# Mutating a minibinder against a Burkholderiales transcriptional regulator

The target, a Burkholderiales transcriptional regulator or one domain of it: MKLHTYLSQERGRAAMLARALRVKPPTISEWRRGVKRVPITQCLPIERATGGEVTRADLRDDWRTVWPDYKQKPSKRK

The starting 91-residue minibinder: SEERRRQLRILRELEREFERLARELRASPNFDEILEFSIQNNIRIIEFLLKRPYLGKKLEEYIEELKESLKEHRKLVEEVIEEAKREAAQQ

A model of the two together, with the target as the first chain:
């Protein structure tokens, strides 16, 4: 699911992610709102911290370029 | 091309820096599994990028994201090591 959707499902998820990733809460807000793109370095940490609910493919359109061995639905092409 | 060779050299330097941080973290009594995962993730990304065909400007964008991550991970590993020193001094 998209990061925005995940964060909206329960209170405290944004705070949990900030702690798990060791980033400041404003960073989570910027990603949620789409103001900043989630960096390639944070995609798998987010995927792990969300138990796979938010995947690298949910976070970036170029996921096939960065992770060529990752298997996901082929809904996006470059 | 000379541009691609320079990009690959930068990626190898970044990989070595992340590998050094991982070794420092594993040597710390306050090992942080989530931080280790993040460092190893960055190393794996670099290994994939080293094997890719020429990506041009897109590779520059990835390199910049990796450089920013290295800065952040250096700070975090330093904090873990310093916390371990403080805890040892209190015992």
């Amino acid at each position: 699911m998209k990061l925005h959707t995940y964060l909206s499902q329960e209170r405290g998820r944004a705070a949990m992610l900030a702690r798990a990733l060791r980033v400041k809460p404003p960073t989570i807000s910027e990603w949620r709102r789409g103001v900043k793109r989630v960096p390639i370095t944070q995609c798998l940490p987010i995927e792990r911290a969300t138990g796979g609910e938010v995947t690298r493919a949910d976070l970036r359109d170029d996921w096939r370029t960065v992770w060529p061995d990752y298997k996901q639905k082929p809904s996006k092409r470059k | 091309s000379e541009e691609r060779r320079r990009q690959l050299r930068i990626l190898r330097e970044l990989e070595r820096e992340f590998e050094r941080l991982a070794r420092e973290l594993r040597a710390s009594p306050n090992f942080d599994e989530i931080l280790e995962f993040s460092i190893q993730n960055n190393i794996r990304i670099i290994e994939f990028l080293l094997k890719r065909p020429y990506l041009g400007k897109k590779l520059e964008e990835y390199i910049e994201e990796l450089k920013e991550s290295l800065k952040e991970h250096r700070k975090l590993v330093e904090e873990v090591i310093e916390e371990a020193k403080r805890e040892a001094a209190q015992q």

The site centered on the target's helical I40, T41, L44 and P45, extended to T65, V66 and P68, and was bordered by charged R22, R48, R60 and D62. The binder met it mainly with helices 2 and 3. All structures and binding outcomes here were computed, not measured. Each variant was built on, and compared with, the best design so far, the incumbent.

## F48T

F48T outperformed the starting design in silico and was carried forward. The binder's phenylalanine, in helix 2, had rested against target P68 and D69, whereas threonine touched only P68. The ring may have been too bulky for this edge of the site.

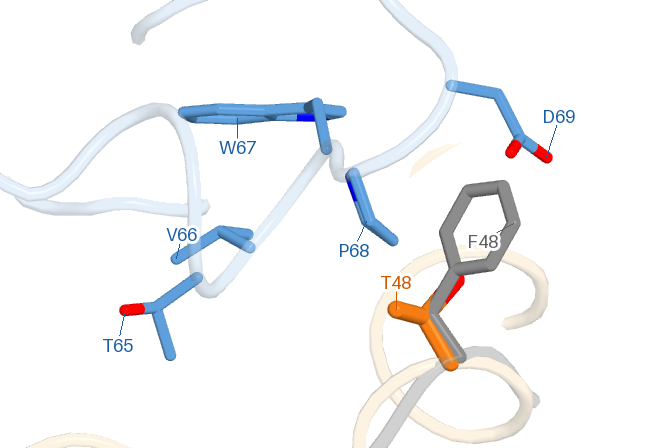
F48T near target P68 and D69, with the old side chain gray, the new one orange and target residues blue. Throughout, dashed lines are the polar contacts of just the one model drawn; only those that persist from model to model count as bonds in the text.

## I34Y, K58Y, E65F and L66N

Combined, these mutations underperformed badly in silico, leaving no reliable pose. Binder E65 had formed salt bridges with target R37 and R60, which phenylalanine cannot do, and binder L66 had leaned on target T41. No single mutation could be blamed from this variant.

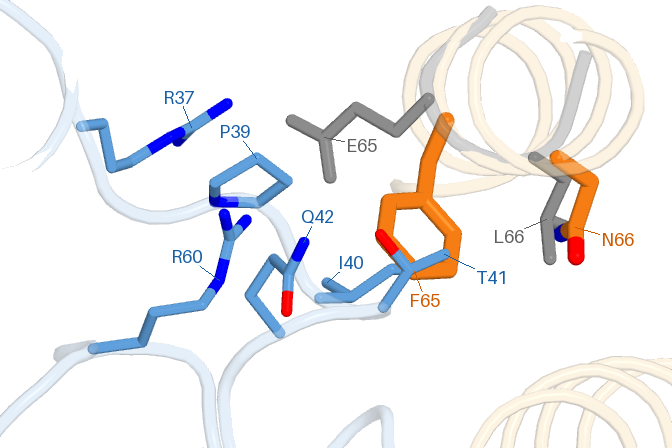
E65F and L66N, laid onto the earlier pose, near target R37, T41 and R60.

## N42T

In silico, N42T underperformed the incumbent. Like asparagine, this helix 2 threonine lay against target T41, but in helix 3, binder L66 traded target T41 for I40 and binder E65 lost target P39. Position 42 may therefore influence how the neighboring helix sits.

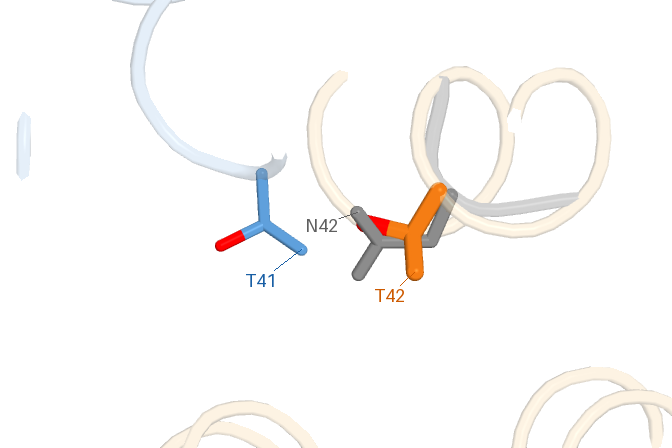
N42T beside target T41.

## N42L, Y62W, L66E and S69G

This variant underperformed by a wide margin in silico and could not be placed with confidence. Binder N42, L66 and S69 had surrounded target T41, while binder Y62 had covered target I40, T65 and V66 and hydrogen-bonded to target D62. Disruption of either patch could have been responsible.

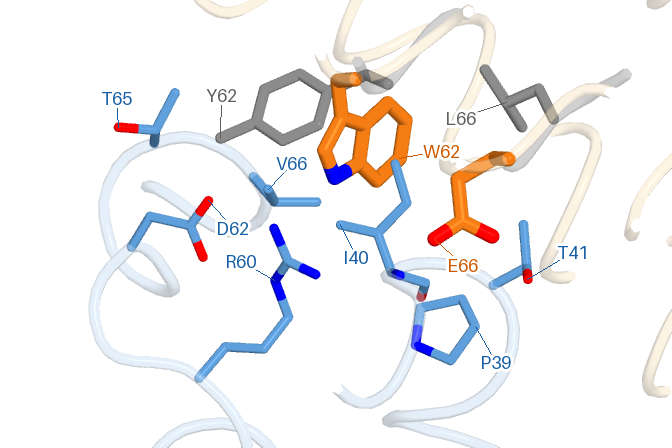
Y62W and L66E, laid onto the earlier pose, near target I40, T41 and D62.

## D32E, F37Q, N42S and E65S

These mutations together heavily underperformed in silico, with no trustworthy pose. They removed the binder ring that had covered target L44, P45 and R48, shortened a neighbor of target T41 and took away the carboxylate facing target R37 and R60. Their separate effects were unresolved.

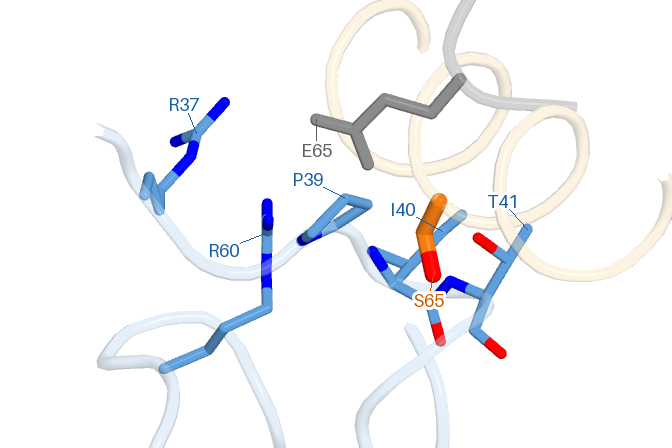
E65S, laid onto the earlier pose, near target R37 and R60.

## S38Y

S38Y tied with the incumbent in silico and was not kept. The helix 2 serine had only grazed target P45; tyrosine met target L21 and P45 and hydrogen-bonded to the backbone of target A20. Losses may have offset this, since binder F37 left target L44 and P45, and binder E33 lost its salt bridge to target R48.

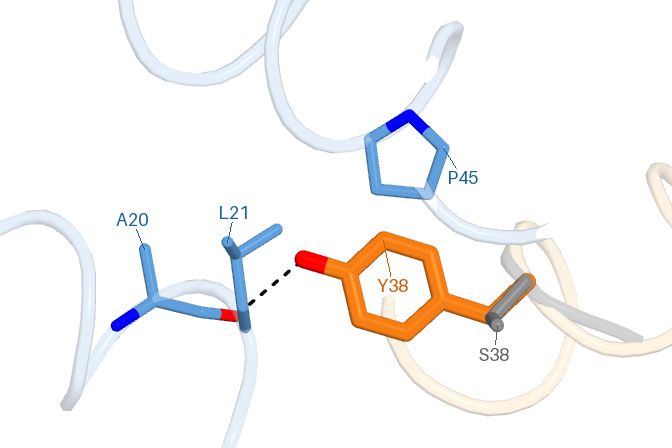
S38Y with target A20, L21 and P45.

## L66N

On its own, L66N severely underperformed in silico, and no dependable pose emerged. The binder's leucine had offered a nonpolar surface to target T41, so burying a polar amide there was plausibly costly. This mutation could have sufficed to sink the earlier combination containing it.

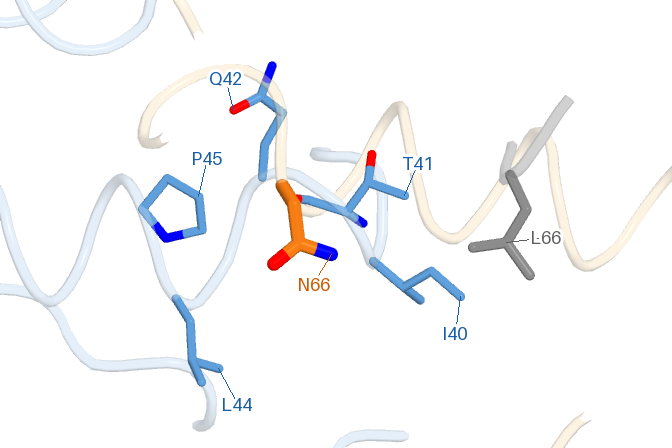
L66N, laid onto the earlier pose, near target I40 and T41.

## N42R

Arginine at binder position 42 underperformed sharply in silico. It preserved asparagine's contact with target T41 and added a hydrogen bond to that residue's backbone, so the contacts did not explain the result. A long, charged side chain may fit poorly here.

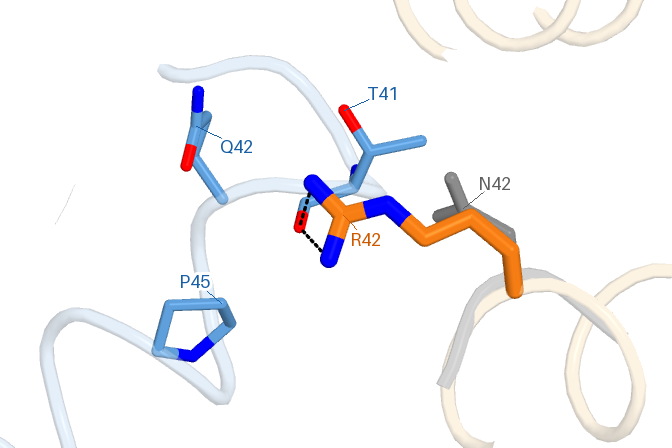
N42R with target T41, Q42 and P45.

## E61Q

E61Q left performance in silico about unchanged and was set aside. Neutralizing this helix 3 glutamate removed a salt bridge to target R37, while binder R52 gained a hydrogen bond to the backbone of target T65. The bridge seemed dispensable, or compensated.

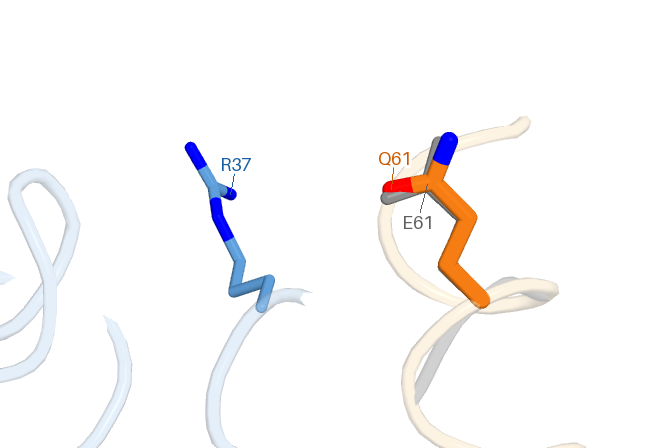
E61Q near target R37.

## I34V, L35F, F37Y and E65R

The variant greatly underperformed in silico. The binder adopted a different pose, with V34 against target R22, Y37 away from target L44 and P45, and F35 and R65 without lasting contacts. Repulsion between binder R65 and target R37 and R60 may have contributed, but was not isolated.

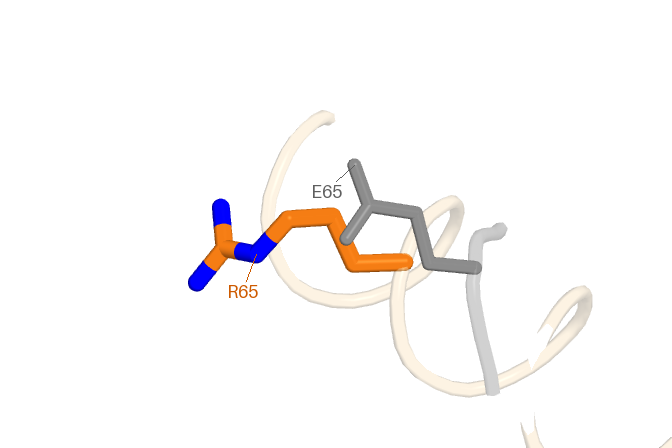
E65R, with the old binder laid onto the new pose and no target residue close enough to draw.

## F37T

F37T, too, was compared in silico, and it underperformed by far. Where the binder's helix 2 ring had spanned target L44, P45 and R48, threonine only brushed R48. Binder N41 also lost its hydrogen bond to the backbone of target T41, suggesting that the ring steadied its surroundings.

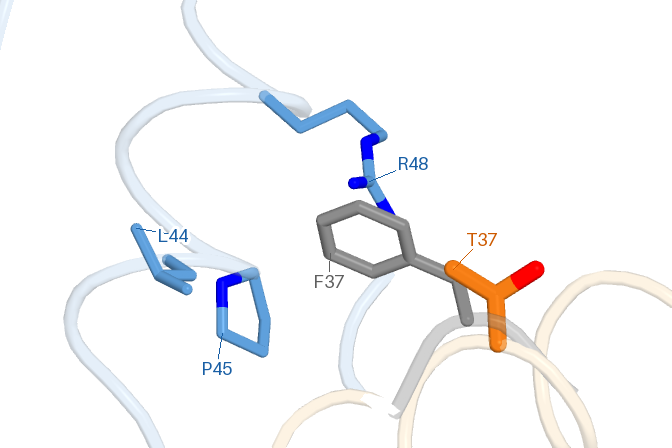
F37T near target L44, P45 and R48.

## I34K, N42H, I45F and R52H

This set markedly underperformed in silico and gave no credible pose. Binder I34 and R52 had been peripheral, whereas N42 had adjoined target T41 and I45 had nestled against target I40 and V66. Rings at the latter positions may have crowded the interface, though neither was tested alone.

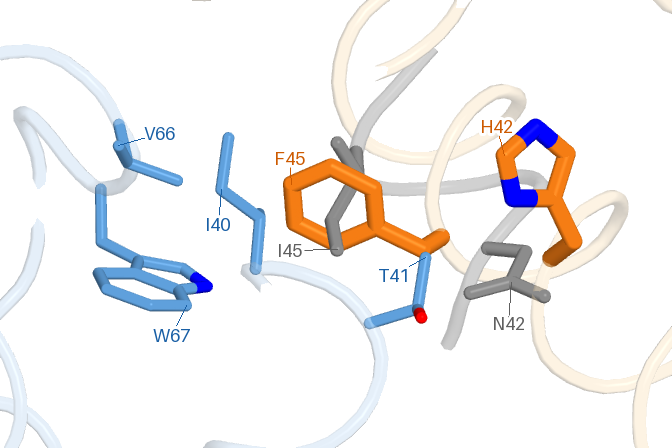
I45F and N42H near target I40, T41 and V66.

## T48V

With T48V, the binder ran level with the incumbent in silico, so threonine stayed. Similarly shaped valine maintained the contact with target P68, implying that the hydroxyl was unnecessary. Binder K58 also came near the like-charged target R37, at no evident net cost.

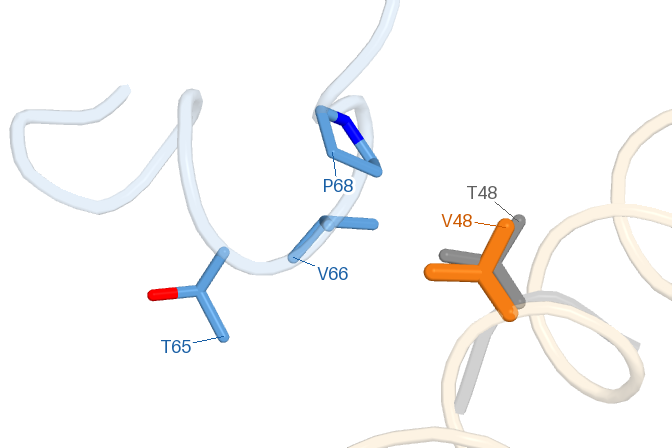
T48V beside target P68.

## D32E

D32E made no appreciable difference in silico and was not adopted. Either acid in this binder loop formed a salt bridge with target R22, the flexible partners presumably absorbing the extra methylene.

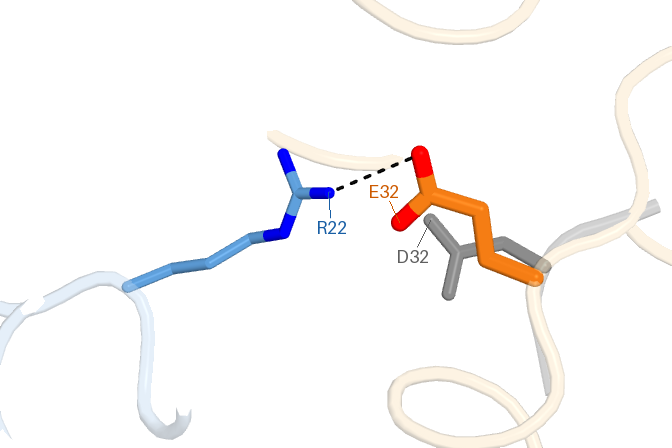
D32E with target R22.

## F37E

Glutamate at binder position 37 underperformed in silico. It abandoned target L44 and P45 but lay along target R48 and formed a salt bridge with it, while binder E33 lost its own. That pairing may explain why it suffered less than threonine, although neither replaced the ring's nonpolar coverage.

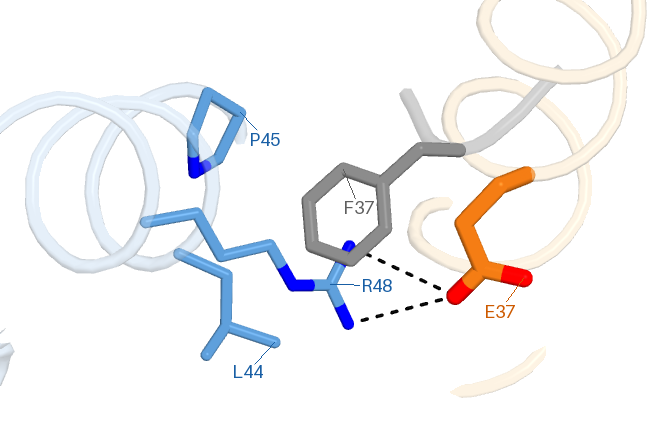
F37E with target L44, P45 and R48.

## I34A, S38Y, E72H and H73A

Together these outperformed the incumbent in silico, and all were carried forward. Binder Y38 rested on target P45, while A34 remained marginal, near target R22 and R48. In helix 3, H72 newly skimmed target L21, R22, V23 and Q42, and position 73 stayed out of contact. Since S38Y alone had been neutral, the gain apparently required at least one companion mutation.

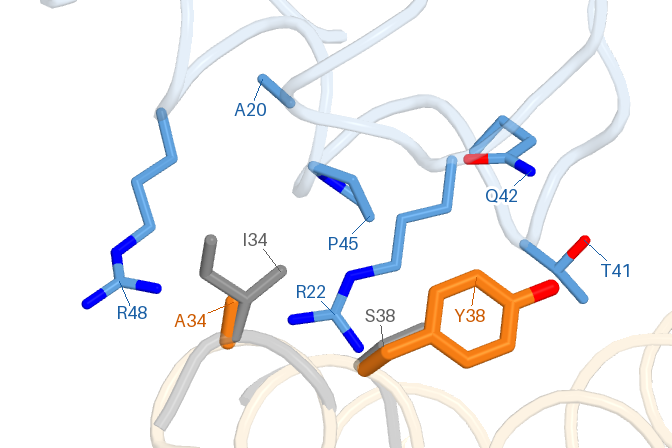
S38Y and I34A near target R22, P45 and R48.

## T48S

T48S matched the new incumbent in silico without replacing it. The binder's serine exchanged the contact with target P68 for a hydrogen bond to the backbone of target V66. With threonine, valine and serine comparable, small size seemed to matter more than polarity.

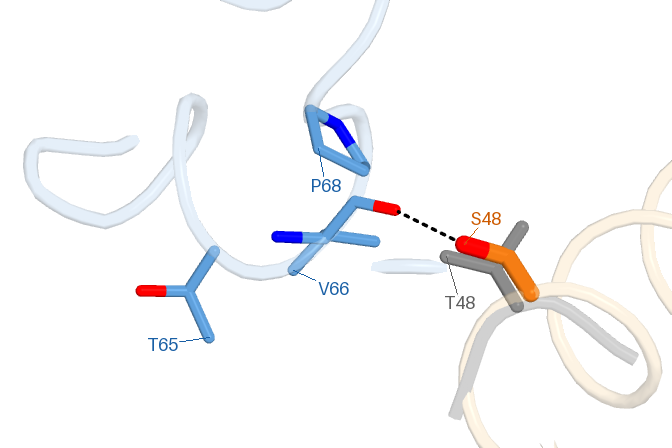
T48S near target V66 and P68.

## E33Q

Performance in silico held about steady with E33Q, and the incumbent remained. The binder's helix 2 glutamate had formed a salt bridge with target R48, which glutamine merely grazed. That ion pair apparently contributed little.

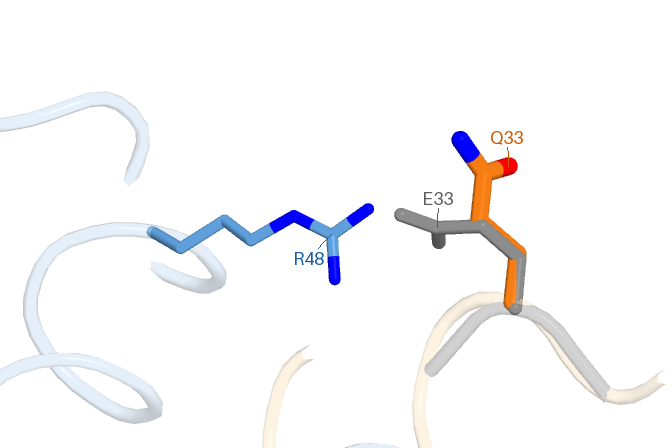
E33Q near target R48.

## What the target wants from a binder

The best design carried I34A, S38Y, F48T, E72H and H73A, and far outperformed the starting design in silico.

Its sequence: SEERRRQLRILRELEREFERLARELRASPNFDEALEFYIQNNIRIIETLLKRPYLGKKLEEYIEELKESLKHARKLVEEVIEEAKREAAQQ

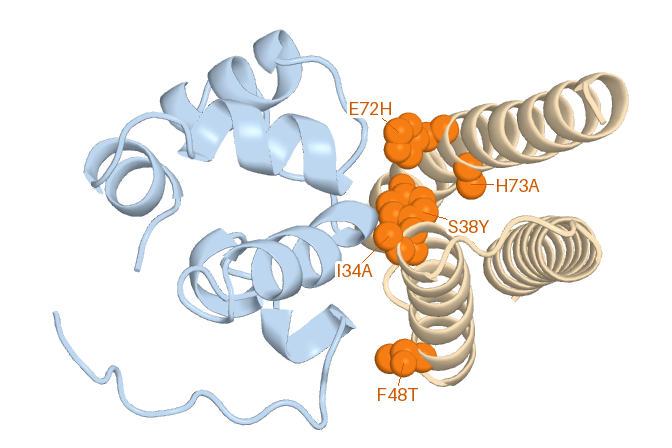
The final complex, with the target pale blue, the binder pale orange and the mutated side chains as orange spheres.

The predictions favored a nonpolar core with the binder's F37 ring over target L44, P45 and R48, and binder L66 and the compact amide of N42 against target T41. Binder N41, I45, Y62, E65 and S69 completed the confidently modelled interface, but were never mutated singly, so their requirements were less certain.

At the edges, the predictions favored a small side chain at binder position 48, facing target V66 and P68, and the combination of A34, Y38, H72 and A73. Either acid served at binder position 32, and the charges at 33 and 61 were individually expendable. The changes to avoid were threonine or glutamate at binder position 37, asparagine at 66, threonine or arginine at 42, and a return to phenylalanine at 48. An added hydrogen bond or salt bridge did not by itself ensure better predicted binding.